Researcher: The target is a DUF4262 domain-containing protein from Pseudonocardiaceae.

Target sequence: MCRHCDHPDAREDHERFLREQIKDNGWVVVGIDGDRLYPPWAYTVGLTELGRPELVVTGMDAPQSVLLLNSVAAHFVHAEPSRPGEQVRLRDGPLIEFVELEQPSAHLFKAWEFYEHELRALQIVHADERGRWPWNPAFRGGRGGQPVLGMRAD

Starting binder sequence: MITREEFLEVFREVLEEMPLSEPREHQFNFIYSALEKIAEENPDEESFSAEDFEEFERRSGANYIVEELKELFEKLSEAGGNALEILKEFFQ

The predicted pose of the binder on its target:
């Protein structure tokens, strides 16, 4: 019995795991480690089923990303979702601005597998400790490191 | 100097010829989309300039990779027939 072969059952098991997480918790967070070409990032899967855009954060380590995404997702579920360009000061968290992703299918691959053309996404763009944004050259003292996956709303 | 269109075309060829992991495809799409938009907004220029890479940095928040992209652009401009292999190695 080849349990370790790459075949459709292994993919179905992974998809079933994600569906169970969504069923139990409303959504699940998918995290991607950083490397030479880009910083770490993460996104939700499941908010689409609740009529809300998926959420994305870049340039934030995994523990903080999970906390931020879960906090904002819970707010989106229980209240009116924030709009692109809206700035929010999170209690005990960073100042954030929402940016709509222009092409979610190019980035949110697990969410695309579930929702395809229904998929919409907002990036949670966060300011640094001094209140500067990634589009400011002084962001993080000039170190940058928060890719922005869409254009700011005016 | 390689033109913006030639540079972006080599990027598209990478996707056709090289399976990328999801993180690499994400990064590829991020870079490609940002540079493509800058090119569309400045259609009279043939090559990416220093100003274009400064605009890329400003819009994308990706200053961490700008010098590597500049070097890649120069290598592709000098490479002639090796452009695709140079770009594949960049995303390896």
């Amino acid at each position: 019995m080849c349990r370790h072969c790459d075949h459709p059952d292994a993919r179905e098991d992974h998809e079933r795991f994600l569906r169970e997480q969504i069923k139990d918790n409303g959504w699940v967070v998918v995290g991607i480690d950083g490397d030479r070409l880009y910083p770490p990032w993460a996104y939700t899967v499941g908010l689409t089923e609740l009529g809300r855009p998926e959420l994305v954060v870049t340039g934030m380590d995994a523990p903080q990303s999970v906390l931020l995404l879960n906090s904002v997702a819970a707010h989106f579920v229980h209240a009116e979702p924030s709009r692109p360009g809206e700035q929010v000061r999170l209690r005990d968290g960073p100042l954030i601005e929402f940016v709509e992703l222009e092409q979610p299918s190019a980035h949110l691959f697990k969410a695309w597998e579930f929702y395809e053309h229904e998929l919409r996404a907002l990036q949670i763009v966060h300011a640094d400790e001094r209140g500067r944004w990634p589009w400011n050259p002084a962001f993080r003292g000039g170190r940058g490191g928060q890719p922005v996956l869409g254009m700011r709303a005016d | 100097m390689i033109t913006r269109e030639e540079f972006l075309e080599v990027f598209r060829e990478v996707l056709e010829e090289m399976p990328l992991s999801e993180p690499r495809e994400h990064q590829f799409n991020f870079i490609y989309s940002a540079l493509e938009k800058i090119a569309e907004e400045n259609p009279d220029e043939e090559s990416f300039s220093a100003e274009d890479f400064e605009e890329f940095e400003r819009r994308s928040g990706a200053n961490y990779i700008v010098e590597e992209l500049k070097e890649l652009f120069e290598k592709l401009s000098e490479a002639g027939g090796n452009a695709l292999e140079i770009l594949k190695e960049f995303f390896q």

Modeller: Every structure and outcome here comes from computational prediction, with nothing measured in a lab.

Researcher: Does P23A increase binding, decrease it or leave it unchanged?

Modeller: Predicted binding increases. In the binder's second helix, P23 rests against target I32, which alanine only grazes. The contacts don't explain the gain, though alanine may suit the helix or a tight space better. This variant becomes the current lead.

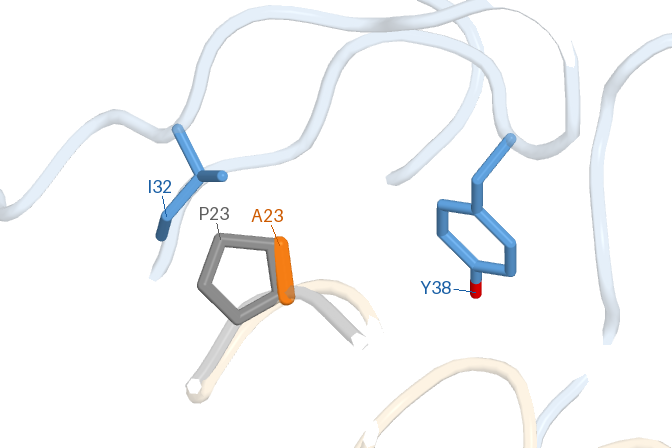
P23A near target I32 and Y38, with the old side chain gray, the new one orange and target residues blue. Only one of the repeated predictions is pictured each time, with dashes for its possible hydrogen bonds; a bond that most other predictions lack is treated as absent in the text.

Researcher: Does E5K push affinity up or down?

Modeller: Neither, by the prediction. Position 5, in the first helix, makes no lasting target contact with either charge. Binder R24 comes off target L37 at no evident cost. The lead stays.

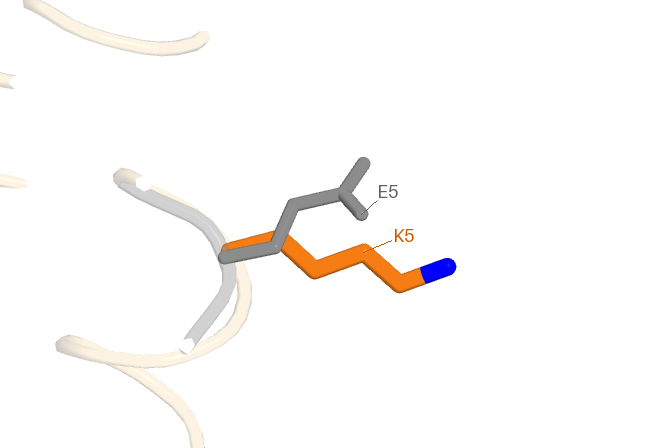
E5K, with no target residue close enough to draw.

Researcher: Does I65Q make the binder stickier?

Modeller: No, it is predicted to be less sticky. Loop residue I65 only brushes target L37, and glutamine lies more fully against it, but a polar amide is probably a poor partner for leucine. Binder F30 also loses target Y38, and binder F90 its backbone hydrogen bond to target R36. I65 is kept.

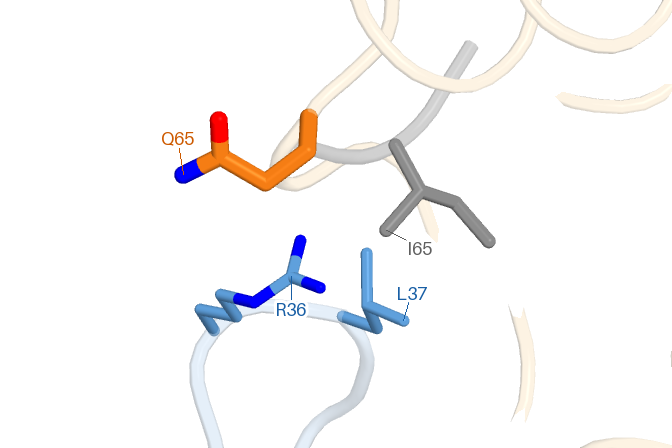
I65Q near target R36 and L37, with the old binder laid onto the new pose.

Researcher: Does binding get worse or better with H26G/Q27L?

Modeller: Better, according to the model. In the second helix, H26 hydrogen-bonds to target Y38 and H107 and also lies against W41, F109 and L149. Glycine makes just a backbone hydrogen bond to H107. Leucine at 27 gives up glutamine's bond to the target L37 backbone but covers L37 and Y38 with a nonpolar side chain. Binder E22 now reaches target I32, and binder A23 meets G34 and D35, so the helix may sit more snugly. Neither substitution can be credited alone, and both enter the current lead.

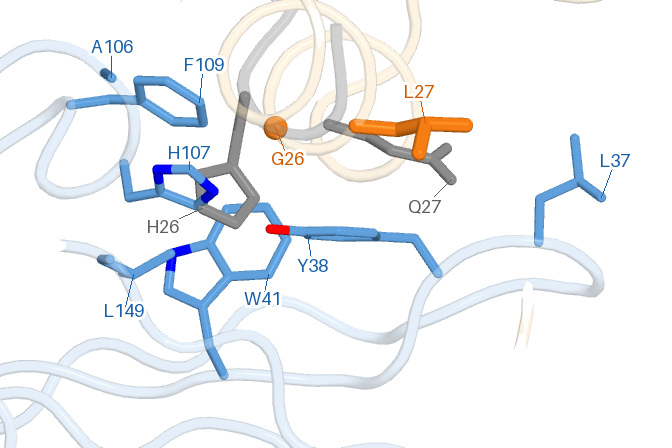
H26G/Q27L among target L37, Y38, W41, A106, H107, F109 and L149.

Researcher: Imagine the current lead with E22I/Y64H. How would its affinity compare?

Modeller: Predicted affinity is far lower. E22, in the second helix, lies against target H4, I32 and F109, while loop residue Y64 spans target Y38, P39, G144, G145 and P147. The variant has no reliable placement on the target, so its contacts can't be read and either change could be responsible. Both are dropped.

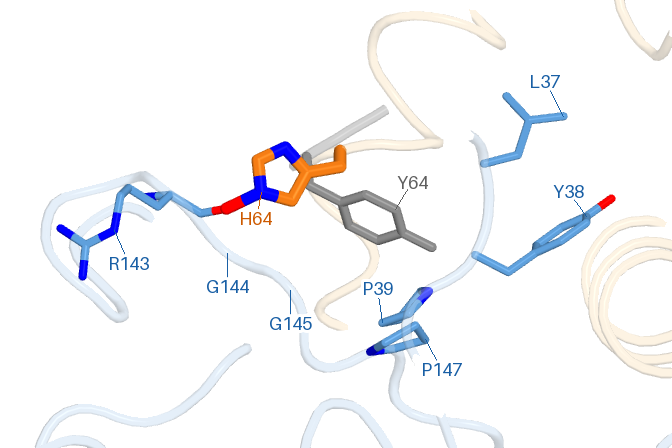
Y64H with target L37, Y38, P39, R143, G144, G145 and P147.

Researcher: Does F30W hold on to the target more tightly?

Modeller: Yes, its modelled grip tightens. F30, in the second helix, sits against target Y38, P147 and L149. Tryptophan keeps that packing and adds a hydrogen bond to the V148 backbone, a likely source of the gain, since its ring has an NH that phenylalanine lacks. Binder Y64 also trades contact with target P147 for a bond to the L37 backbone. W30 joins the current lead.

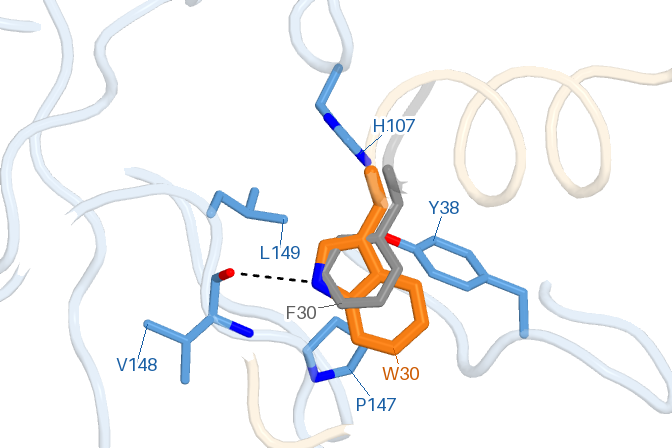
F30W among target Y38, H107, P147, V148 and L149.

Researcher: How would you classify the effect of F28L/S60M?

Modeller: Predicted binding is about unchanged. Position 28, in the second helix, stays clear of the target. Position 60, in the third, bonds backbone to backbone with target V148, which serine and methionine both allow. Methionine adds packing on target L149 without apparent benefit, and neither substitution is kept.

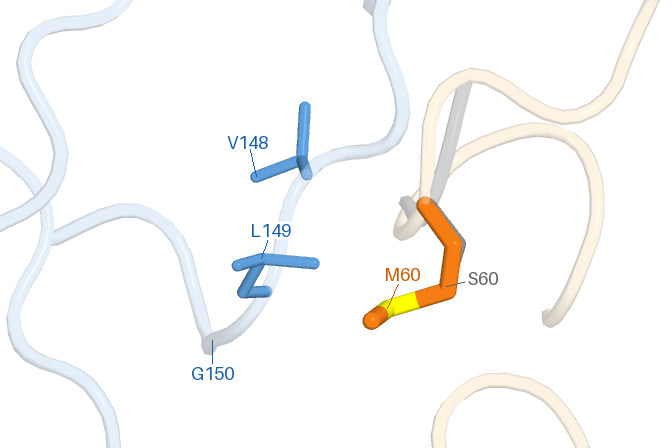
S60M beside target V148, L149 and G150.

Researcher: Which way does A23I/E41L/R58Y move affinity?

Modeller: Sharply down in the prediction, with no dependable bound arrangement. In the lead, A23 nestles against target G34 and D35, while E41 in the second helix and R58 in the third only skim target M151 and W135, respectively. A branched isoleucine may crowd the alanine's site, but the three effects can't be separated. The lead stands.

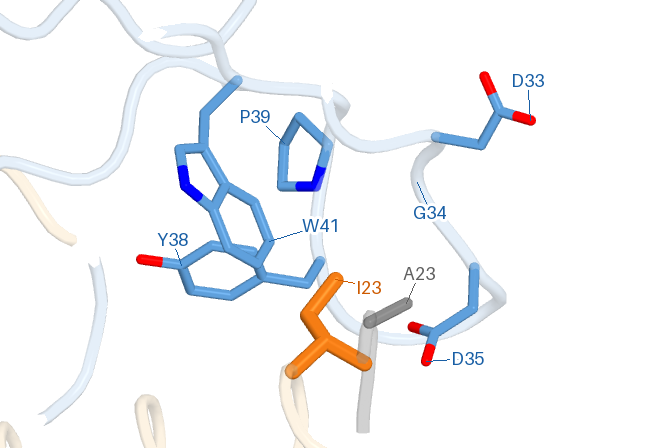
A23I near target D33, G34, D35, Y38, P39 and W41.

Researcher: Is R58Y/Y64R any stickier?

Modeller: No, it is predicted to be much less sticky. Tyrosine at 58 does settle against target W135. But Y64 had bonded to the target L37 backbone and covered P39, G144 and G145, whereas arginine merely grazes R36, which shares its charge. Losing the flat ring against that proline and glycine surface is a plausible cause, though R58Y may contribute. Neither is kept.

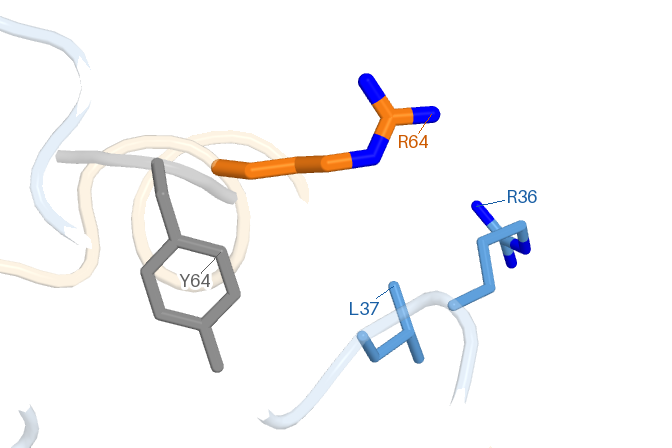
Y64R near target R36 and L37, with the old binder laid onto the new pose.

Researcher: Is binding better or worse with W30L?

Modeller: Much worse, the model suggests. Leucine still reaches target Y38 and P147, but loses L149 and the hydrogen bond to the V148 backbone. Binder S33, Y64 and I65 shed contacts too. The site appears to need a broad ring, ideally with a hydrogen-bond donor, so W30 stays.

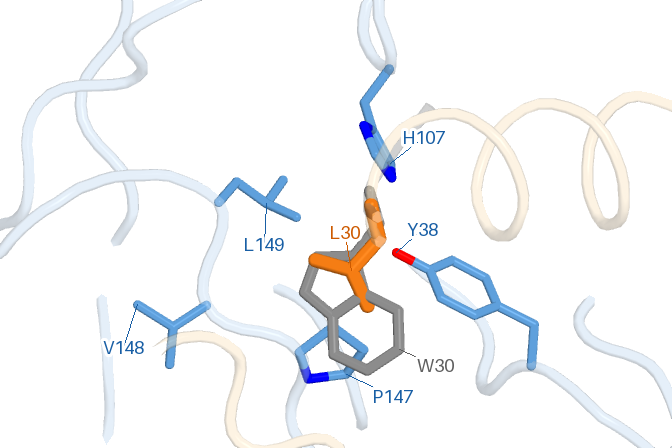
W30L among target Y38, H107, P147, V148 and L149.

Researcher: How would A23K/E25W/G61V compare with the current lead?

Modeller: Its computed affinity is far lower, and the binder shifts on the target. K23 forms a salt bridge with target D35, bonds to the D33 backbone and reaches I32, Y38, W41 and F109. But W25 only grazes target R3, giving up glutamate's hydrogen bond to H4 and packing on F109. Loop position 61 loses its faint contacts, and binder G26 and N29 lose their bonds to target H107 and A106. The added bulk may displace the second helix. All three are discarded.

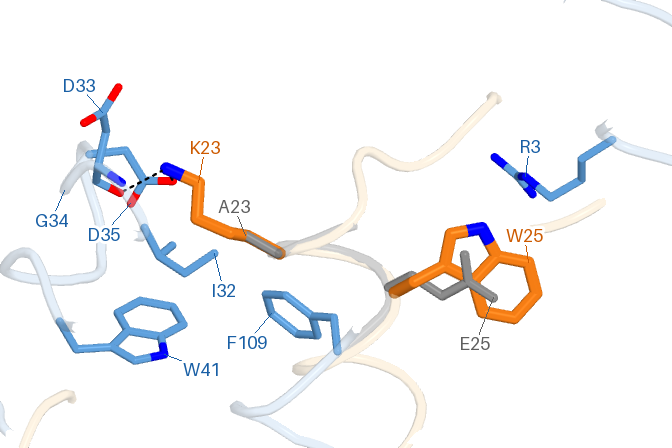
A23K/E25W near target R3, I32, D33, G34, D35, W41 and F109, with the old binder laid onto the new pose.

Researcher: Does E40K tighten the grip?

Modeller: Seemingly not; the predicted grip stays similar. Position 40 is in the second helix, but neither residue keeps contact with the target, so the lead is unchanged.

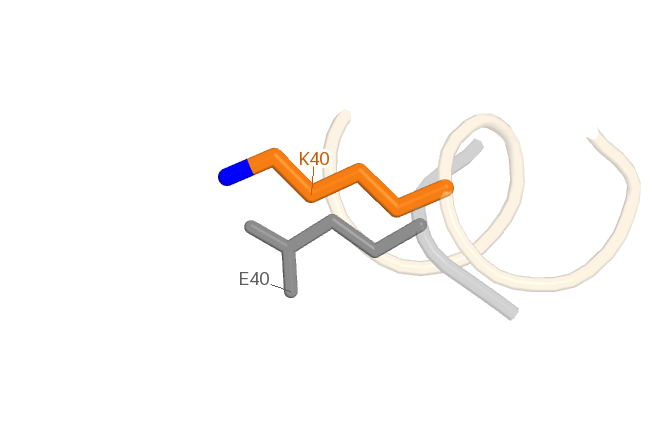
E40K, with no target residue within drawing range.

Researcher: Is binding increased, decreased or unchanged by E22H/L27Y/S60F?

Modeller: Greatly decreased, as modelled. H22 retains target F109 but loses H4 and I32, and Y27 retains target Y38 but loses L37. F60 keeps the backbone bond to target V148 and adds M151. Binder A23 and W30 also lose target D35 and Y38, respectively. Thinner packing along the second helix may explain the fall, with no single substitution isolated. None is carried forward.

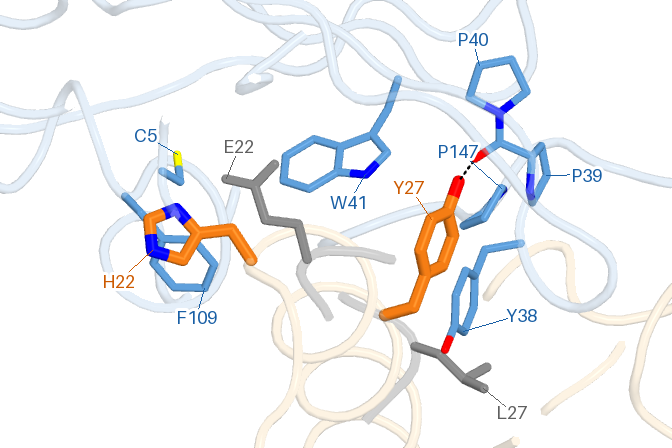
E22H/L27Y near target C5, Y38, P39, P40, W41, F109 and P147.

Researcher: Does L27F/S33I/K37N send affinity up or down?

Modeller: Up, in the prediction. All three lie in the second helix. Phenylalanine keeps both target L37 and Y38, offering them a broader nonpolar face. I33 replaces serine's hydrogen bond to target Q103 with packing on E102 and Q103. N37 hydrogen-bonds to target E102, where lysine had formed a salt bridge and also touched M151. At the binder's tail, F91 meets target L37 and Q92 makes a backbone bond to R36. Better packing may outweigh the lost polar contacts, but credit belongs to the set, which enters the current lead.

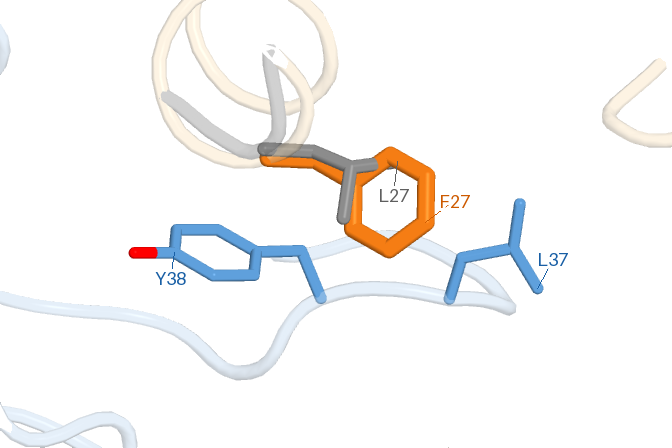
L27F against target L37 and Y38.

Researcher: Does E22T/F91V make it stickier?

Modeller: No, far less sticky by prediction, and the model can't place it convincingly. The shorter side chains may fail to reach target H4, I32 and F109 from position 22, and L37 from position 91, but either could be at fault. Both are rejected.

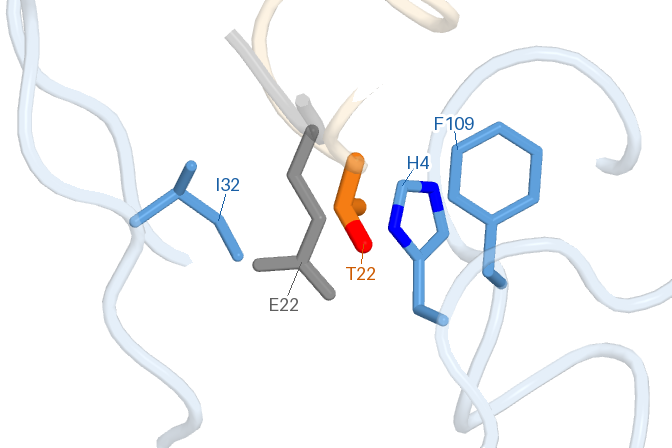
E22T near target H4, I32 and F109.

Researcher: Does binding get worse or better with E74R?

Modeller: Most likely neither, as computed. Position 74, in the fourth helix, has no persistent target contact before or after. Binder N29 regains its bond to the target A106 backbone without noticeable benefit. The lead stays.

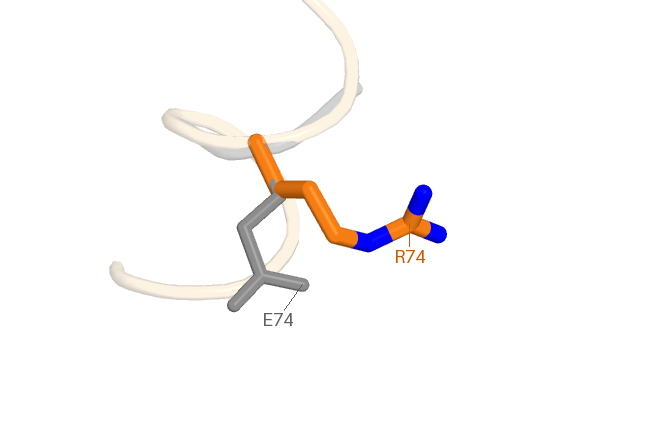
E74R, with no target residue near enough to show.

Researcher: Suppose only A23L is changed. How does affinity compare?

Modeller: Predicted affinity is lower. Leucine keeps target G34 and D35 and adds I32, Y38 and W41, yet binder R24 loses target L37 and binder I33 loses E102. The larger side chain probably disturbs how the helix sits, which fits the earlier results with proline, isoleucine and lysine here. A23 stays.

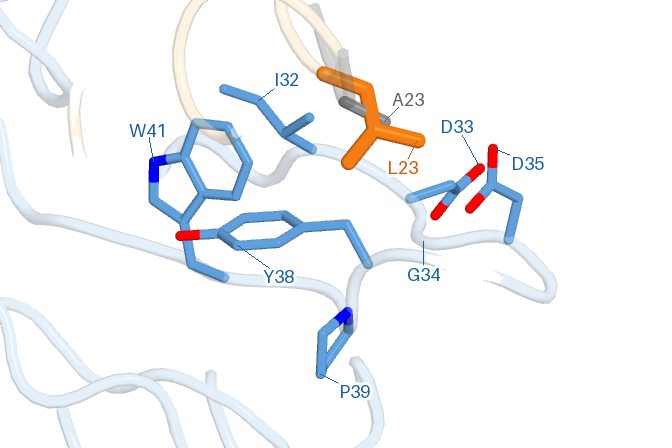
A23L among target I32, D33, G34, D35, Y38, P39 and W41.

Researcher: Does E40K hold on more tightly when made on the current lead?

Modeller: Seemingly not; the modelled grip is again similar. Neither glutamate nor lysine engages the target, and E40 is retained.

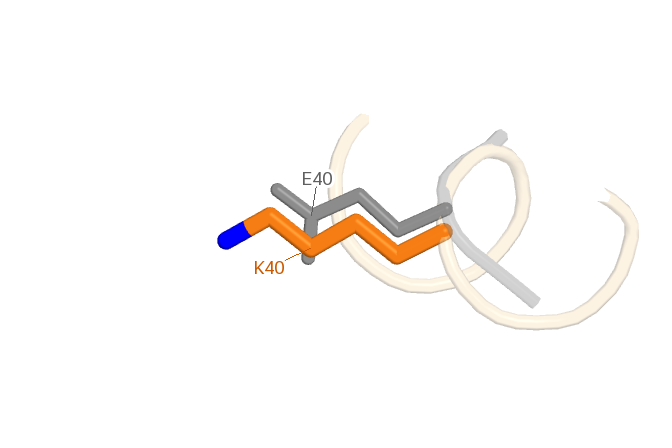
E40K, again with no target residue close enough to draw.

Researcher: Which design is best overall?

Modeller: The current lead, which differs from the start by P23A/H26G/Q27F/F30W/S33I/K37N. It is predicted to bind far better, with a confidently modelled interface.

Final sequence: MITREEFLEVFREVLEEMPLSEAREGFFNWIYIALENIAEENPDEESFSAEDFEEFERRSGANYIVEELKELFEKLSEAGGNALEILKEFFQ

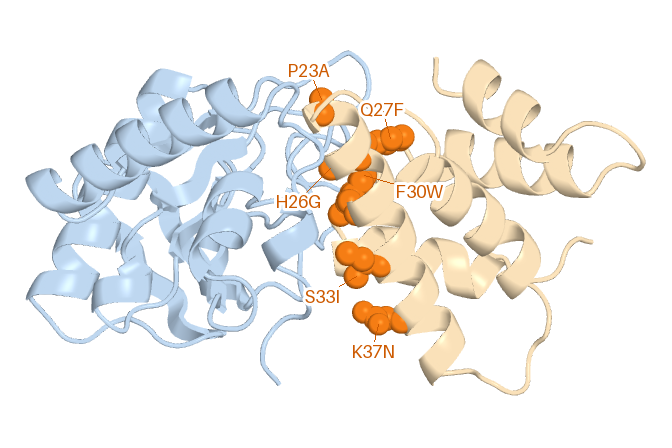
The final complex, with the target pale blue, the binder pale orange and side chains that differ from the start as orange spheres.

Researcher: What does this target want from a binder?

Modeller: The predictions favor a closely seated second helix. The clearest preferences, from single substitutions, are a small alanine at 23 against target G34 and D35, and tryptophan at 30, packing on target Y38, P147 and L149 while bonding to the V148 backbone. Evidence from combined changes supports glycine at 26 beside target H107, a nonpolar leucine or phenylalanine at 27 over L37 and Y38, and isoleucine at 33 with asparagine at 37 by E102.

Binder E22, E25, Y64 and F91 seem worth preserving, since every variant replacing them fares far worse, although always alongside other changes. The predictions argue against bulk at 23, leucine at 30 and glutamine at 65, and show no gain from reversing charges away from the interface. Extra contacts at one position appear not to pay when they cost the rest of the helix its fit.